Student: The target is cytochrome C biogenesis protein from Burkholderiales: MTTTVDSAGDADRLAALMVERCLAACVQVQQITAHYRWQAALHRDVEWRLTCKTAMDRVDALLAALAEEHPYDLPQLLVQTARAELRYAQWVNEQTRPPAQSLAGTRASKAASGSSGRPNR
The starting minibinder is: NKYIFVLEFPPYSGGSGGYYSYYYKENYEDNMKEMLEDFEEMIDDEEKKEKFKQYYYEYLEELKKKPPEEFWKVFREMYLKFEELLQ

This is the structural model for those sequences.
């Protein structure tokens, strides 16, 4: 397993950036610790795993931003589809609209859908 | 749509997660089959089900032609086609 983020600060910065740019609706950061033997020595590495939830149409933009902001080798990147509960998938889609449009929608209409009385679809 | 993408780096190492990397075609083949099954459940017409199945096989062939970093695009295109066919 190749590490891609080697400090809590870098992991936090990348996570915040992806959400701020509407590239991911949510980024979860996990500290992981690896213990292993390599070249006749025992090693202990601490690294941070980022899990990003995003919409089908935002993956290219997210990958481009990651390559720009994180110069590490990417062969240890998993891109996976997931079938989600409808309201959760709608929220993910809403939070990942390009900034000029999604910021307006997030603040005004969709975060407050309960107060507007819209039916659950 | 009820499908999202999850990106992890570094990915789980095959322990509890069972995740496949962006580069593994089998993960996408399994997900594409699940999508076909989800749509077939919404269809009563056997001729229409056969049309969906025919497109599914065409997209599987498309997957074979793509480099791994484009597999998610094949999945996205299949979903859009299935939605169009449902009206």
């Amino acid at each position: 397993m190749t590490t891609t983020v080697d400090s809590a600060g870098d992991a936090d910065r990348l996570a915040a950036l992806m959400v701020e740019r509407c590239l991911a609706a949510c980024v979860q950061v996990q500290q992981i610790t690896a213990h292993y033997r390599w070249q006749a020595a025992l090693h202990r590495d601490v690294e941070w795993r980022l899990t990003c939830k995003t919409a089908m149409d935002r993956v290219d933009a997210l990958l481009a931003a990651l390559a720009e902001e994180h110069p590490y080798d990417l062969p240890q990147l998993l891109v996976q589809t997931a079938r989600a509960e409808l309201r959760y998938a709608q929220w993910v889609n809403e939070q990942t609209r390009p900034p000029a449009q999604s910021l307006a929608g997030t603040r005004a209409s969709k975060a407050a859908s309960g107060s507007s009385g819209r039916p659950n679809r | 749509n009820k499908y999202i993408f999850v990106l992890e780096f570094p990915p789980y190492s095959g322990g509890s997660g069972g995740y496949y990397s962006y580069y593994y075609k089998e993960n996408y083949e399994d997900n594409m089959k699940e999508m076909l099954e989800d749509f077939e459940e919404m269809i009563d017409d056997e001729e229409k089900k056969e049309k969906f199945k025919q497109y599914y096989y065409e997209y599987l062939e498309e997957l074979k032609k793509k480099p791994p970093e484009e597999f998610w695009k094949v999945f996205r295109e299949m979903y859009l086609k299935f939605e169009e066919l449902l009206q």

Tutor: All structures and binding changes here are computed predictions, not laboratory measurements.

Student: Following p.Glu8His, how does the binder compare with the starting design?

Tutor: It is predicted to bind comparably, so the start remains the running best. Glu8, in the binder's strand, rests against target Thr51 and Leu78. Histidine keeps those contacts and adds hydrogen bonds to target Thr51 and Gln80, with no evident benefit.

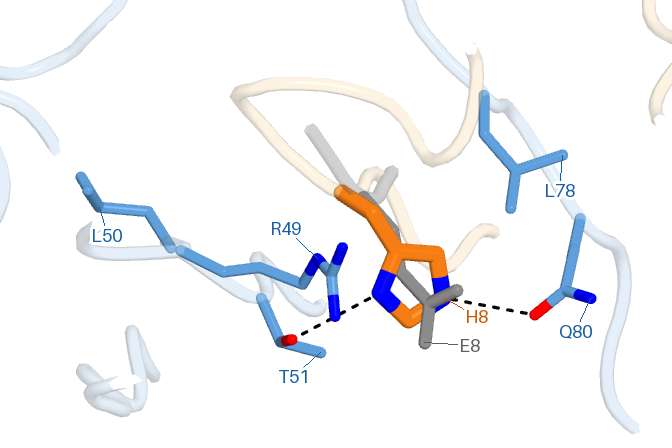
The p.Glu8His site near target Thr51, Leu78 and Gln80, with the old side chain gray, the new one orange and target residues blue. These views use one predicted model apiece and draw its polar contacts as dashes; the description keeps to bonds found in a majority of the models.

Student: Is p.Phe75Arg a neutral change?

Tutor: No, it is predicted to be detrimental. Phe75, in the binder's third helix, lies against target Met56 and Thr81. The arginine variant has no reliable placement, so I can only infer that a charge suits this patch less than a nonpolar ring does.

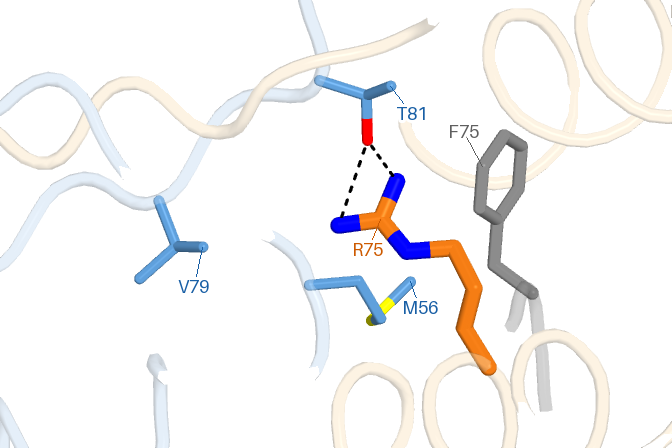
The p.Phe75Arg site with target Met56, Val79 and Thr81.

Student: How would you classify p.Leu7Tyr?

Tutor: Affinity-reducing, in the prediction. The binder's Leu7 pairs its backbone with target Cys52 and nestles among target Val59, Leu62, Leu63, Leu77 and Val79. With tyrosine, the binding arrangement is uncertain. Its larger ring and hydroxyl probably fit this greasy pocket poorly.

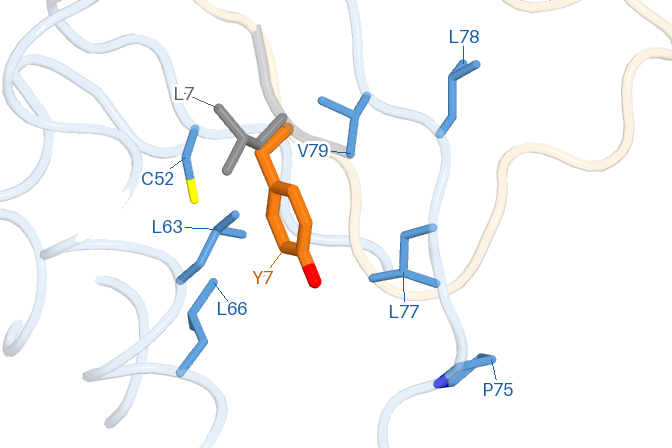
The p.Leu7Tyr site with target Cys52, Leu63, Leu77 and Val79.

Student: Would p.Tyr12Lys be preferred over the running best?

Tutor: Yes, it is predicted to bind better and is carried forward. The binder's loop residue Tyr12 only grazes target Arg49, and lysine makes no consistent contact. The benefit may be indirect: binder Tyr20 now touches target Leu78, and binder Tyr24 hydrogen-bonds to the backbone of target Leu77 and Leu78.

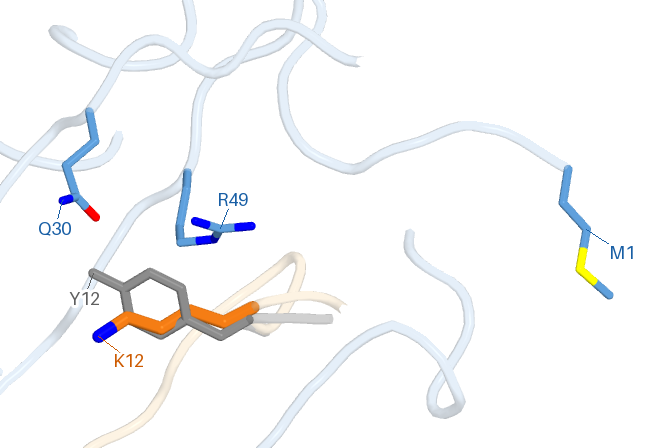
The p.Tyr12Lys site with target Met1, Gln30 and Arg49.

Student: Would p.Lys2Arg be a gain or a loss?

Tutor: A predicted gain, making it the running best. Just before the binder's strand, both residues pair their backbone with target Ala84 and sit near the like-charged target Arg83. Arginine also lies against Arg83, and stacking of their flat ends might offset the repulsion. Binder Ile4 gains a hydrogen bond to target Thr81, though binder Tyr24 loses backbone partners.

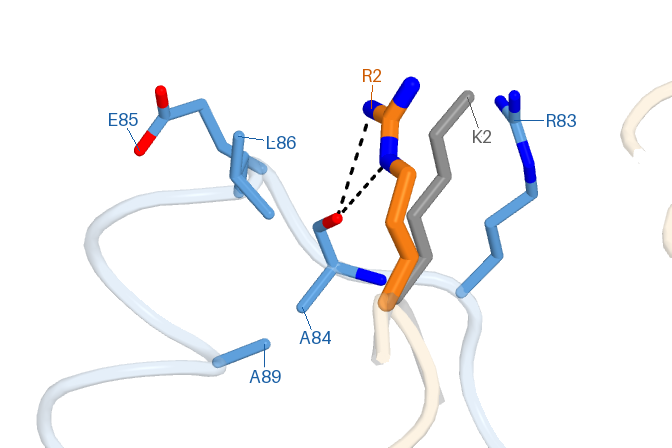
The p.Lys2Arg site with target Arg83, Ala84 and Glu85.

Student: How does the binder compare after p.Phe9Leu?

Tutor: It is predicted to bind far worse. The binder's strand residue Phe9 reaches target Thr4, Val5, His70, Tyr72, Leu74 and Leu77. Leucine keeps the backbone pairing with target Leu50 and touches Leu50, Leu66 and Leu77, but probably fills the space less well. Binder Pro10 also loses target Arg49.

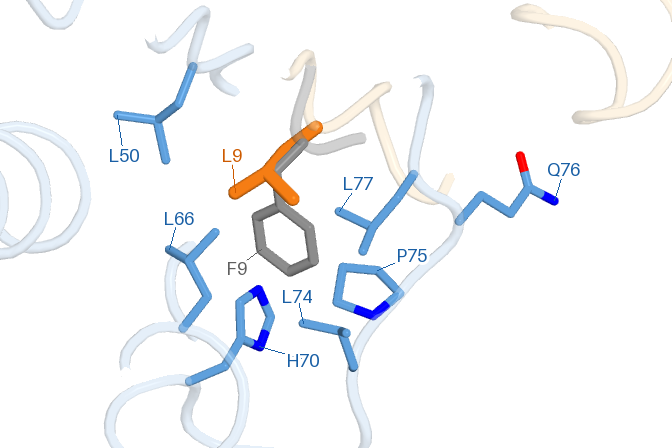
The p.Phe9Leu site with target Leu50, Leu66, His70 and Leu77.

Student: Is p.Trp72Tyr neutral for binding?

Tutor: No, it is predicted to be highly beneficial, and it is kept. In the binder's third helix, Trp72 rests on target Val59, Asp60 and Val79. Tyrosine touches target Val59 and Leu63 and hydrogen-bonds to Asp60. A ring tipped with a hydroxyl seems well suited to a nonpolar patch bordered by an acid. Binder Arg2 also reaches target Glu85.

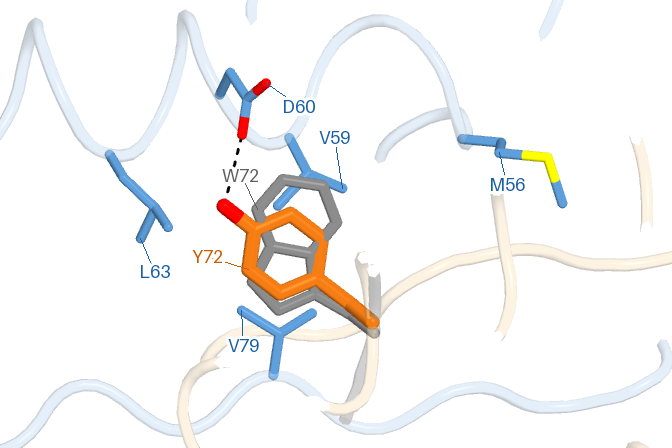
The p.Trp72Tyr site with target Val59, Asp60, Leu63 and Val79.

Student: How does p.Phe9Leu classify on this new running best?

Tutor: As affinity-reducing in the prediction, though less severely than before. Binder Phe9 now contacts target Thr3, Leu14, Leu66 and Leu77, whereas leucine contacts Leu50, Leu66 and Leu74. Binder Pro10 again loses target Arg49, suggesting that the ring helps position the following loop.

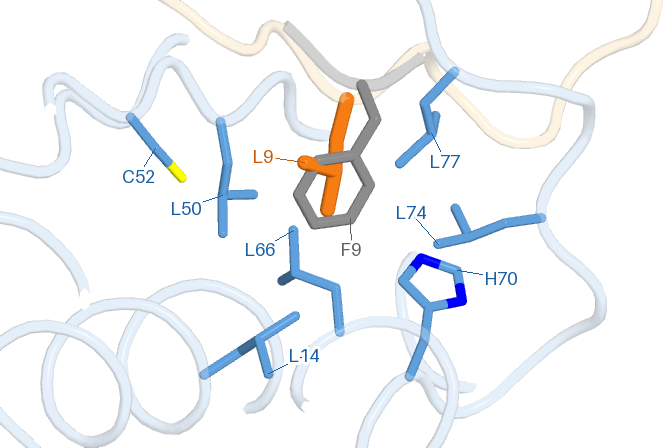
The p.Phe9Leu site with target Leu14, Leu50, Leu66 and Leu74.

Student: Would p.Glu8His be preferred now?

Tutor: No, the running best is predicted to bind far better. Both residues touch target Thr51, and histidine adds hydrogen bonds to Thr51, Gln80 and the Leu78 backbone. However, binder Arg2 loses target Glu85, while binder Ile4 and Pro10 lose hydrogen bonds to target Thr81 and Arg49. Those losses may outweigh the local gains. A mutation tolerated in one design can be costly in another.

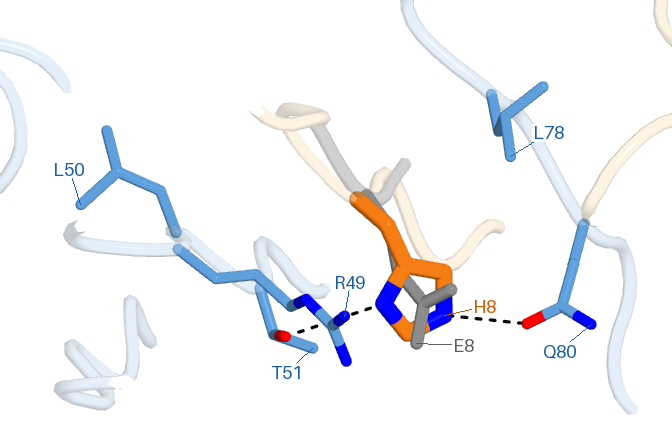
The p.Glu8His site with target Arg49, Thr51, Leu78 and Gln80.

Student: Is p.Asn31Val a gain or a loss?

Tutor: A large predicted loss. Asn31, in the binder's first helix, touches target Thr81 and hydrogen-bonds to its backbone. Valine's side chain cannot make that bond and has no lasting target contact, which probably explains part of the drop.

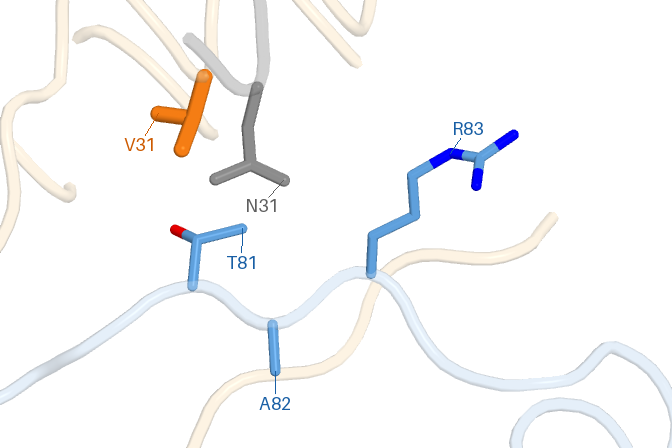
The p.Asn31Val site with target Thr81, Ala82 and Arg83.

Student: Following p.Tyr3Lys, how does binding compare?

Tutor: It is predicted to be far worse. The binder's strand residue Tyr3 lies against target Arg83. Lysine touches both Arg83 and target Met56, but puts a positive charge beside arginine, where an aromatic face is probably more welcome. Binder Ile4 also loses its contact with target Tyr88 and its bond to Thr81.

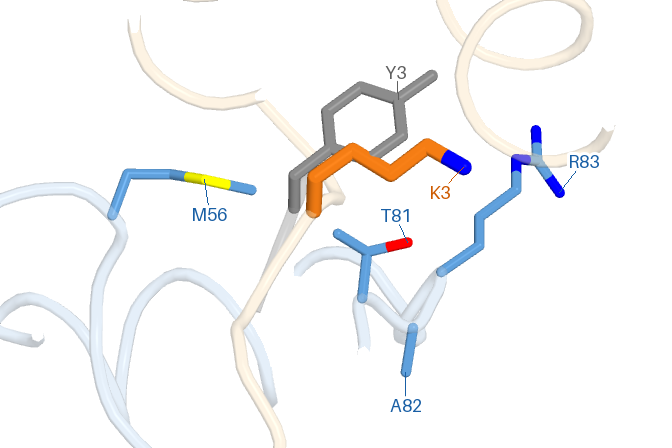
The p.Tyr3Lys site with target Met56 and Arg83.

Student: Is p.Asn27Thr a neutral change?

Tutor: Yes, neutral as predicted, and the running best stays. Asn27, in the binder's first helix, hydrogen-bonds to the target's Thr81 backbone, while threonine rests against target Gln80 instead. That bond appears dispensable, perhaps because binder Asn31 also engages Thr81.

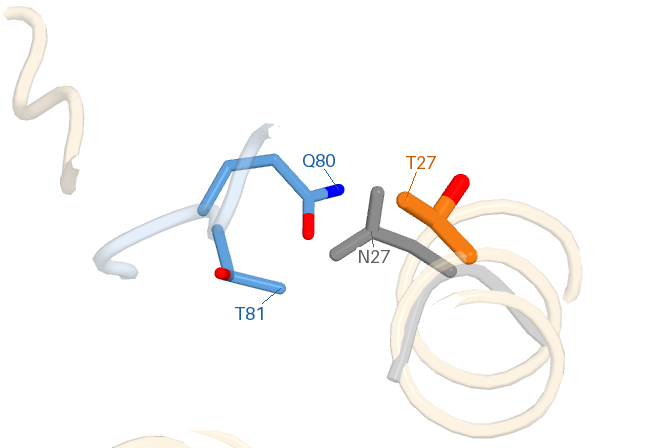
The p.Asn27Thr site with target Gln80 and Thr81.

Student: How would you classify p.Tyr72Asn?

Tutor: Strongly affinity-reducing, by the prediction. Binder Tyr72's contacts with target Val59, Leu63 and Asp60 disappear. The binder shifts, and asparagine touches target Val79 and hydrogen-bonds to Thr81. It is probably too short and polar to replace the ring.

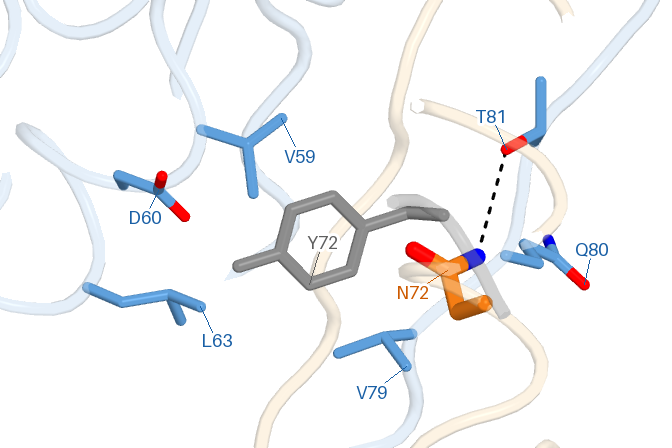
The p.Tyr72Asn site with target Val59, Asp60, Leu63, Val79 and Thr81.

Student: Would p.Arg2Lys be preferred over the running best?

Tutor: No, the running best is predicted to bind far better. Restoring the binder's lysine preserves contact with target Arg83 and Leu86, and the backbone pairing with Ala84. It gives up target Glu85 and arginine's additional hydrogen bond to the Ala84 backbone. The charge is unchanged, so arginine's reach and hydrogen bonding probably matter.

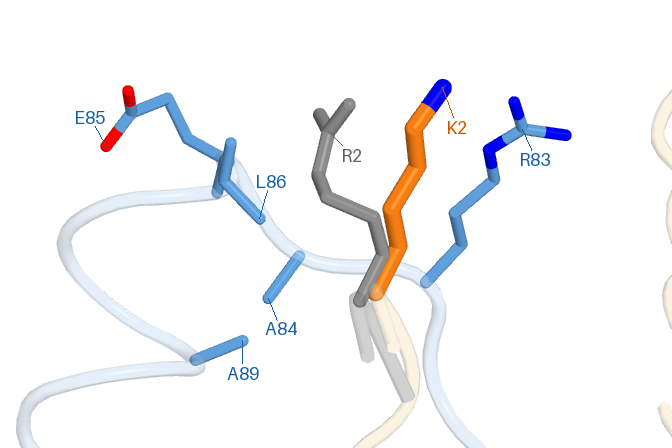
The p.Arg2Lys site with target Arg83, Ala84, Glu85 and Leu86.

Student: Would p.Tyr24Gln be a gain or a loss?

Tutor: Neither is predicted, so it is not kept. Tyr24, in the binder's first helix, covers target Leu78, Val79 and Gln80. Glutamine touches only Leu78, suggesting that the wider coverage contributes little.

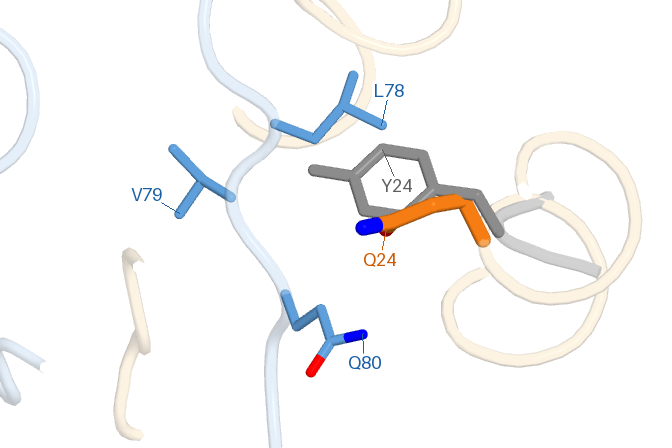
The p.Tyr24Gln site with target Leu78, Val79 and Gln80.

Student: How does the binder compare following p.Pro10Phe?

Tutor: It is predicted to bind far worse. Pro10, just past the binder's strand, touches target Thr2 and Arg49 and accepts a backbone hydrogen bond from Arg49. Phenylalanine loses that bond, lies against target Arg49, Gln76 and Leu78, and pairs its backbone with Gln76. Proline's rigidity may hold the loop in a more favorable shape.

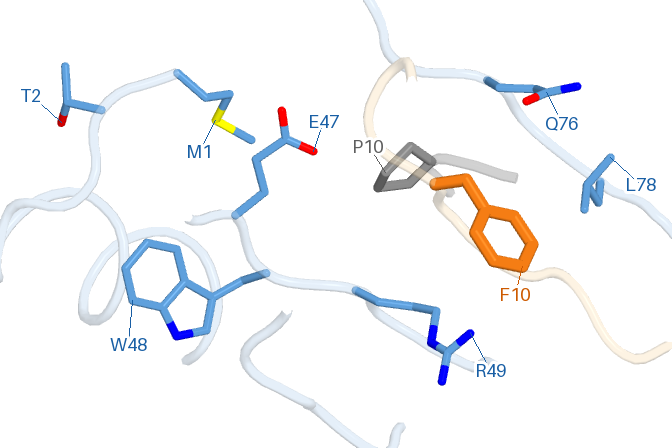
The p.Pro10Phe site with target Thr2, Arg49, Gln76 and Leu78.

Student: Which design is best overall?

Tutor: The one carrying p.Lys2Arg+p.Tyr12Lys+p.Trp72Tyr, with a confidently modelled interface and far better predicted binding than the start: NRYIFVLEFPPKSGGSGGYYSYYYKENYEDNMKEMLEDFEEMIDDEEKKEKFKQYYYEYLEELKKKPPEEFYKVFREMYLKFEELLQ

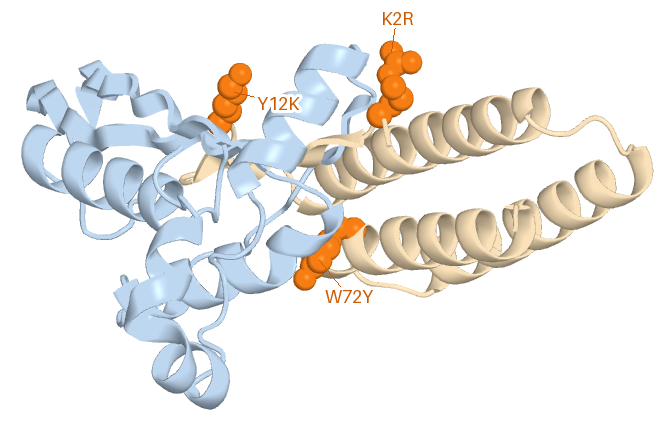
The whole final complex, with the target pale blue, the binder pale orange and side chains that differ from the start as orange spheres.

Student: What does this target want from a binder?

Tutor: The predictions favor a binder strand that pairs with the target backbone on both sides, along Leu50 to Thr54 and Gln80 to Ala84. On the binder, they favor Leu7 in the nonpolar pocket, aromatic Phe9 followed by rigid Pro10, and Arg2 and Tyr3 beside target Arg83. From the binder's helices, they favor Asn31 bonding to the target's Thr81 backbone, Phe75 against target Met56, and especially Tyr72 spanning target Val59, Leu63 and Asp60.

Binder positions 24 and 27 tolerate the replacements tried, and Lys12 is preferred to tyrosine for unclear reasons. The predictions disfavor a bulky polar ring at binder position 7, positive charge at 3 or 75, smaller side chains at 9, asparagine at 72, valine at 31 and, in the improved design, histidine at 8. Extra local hydrogen bonds alone do not ensure better predicted binding.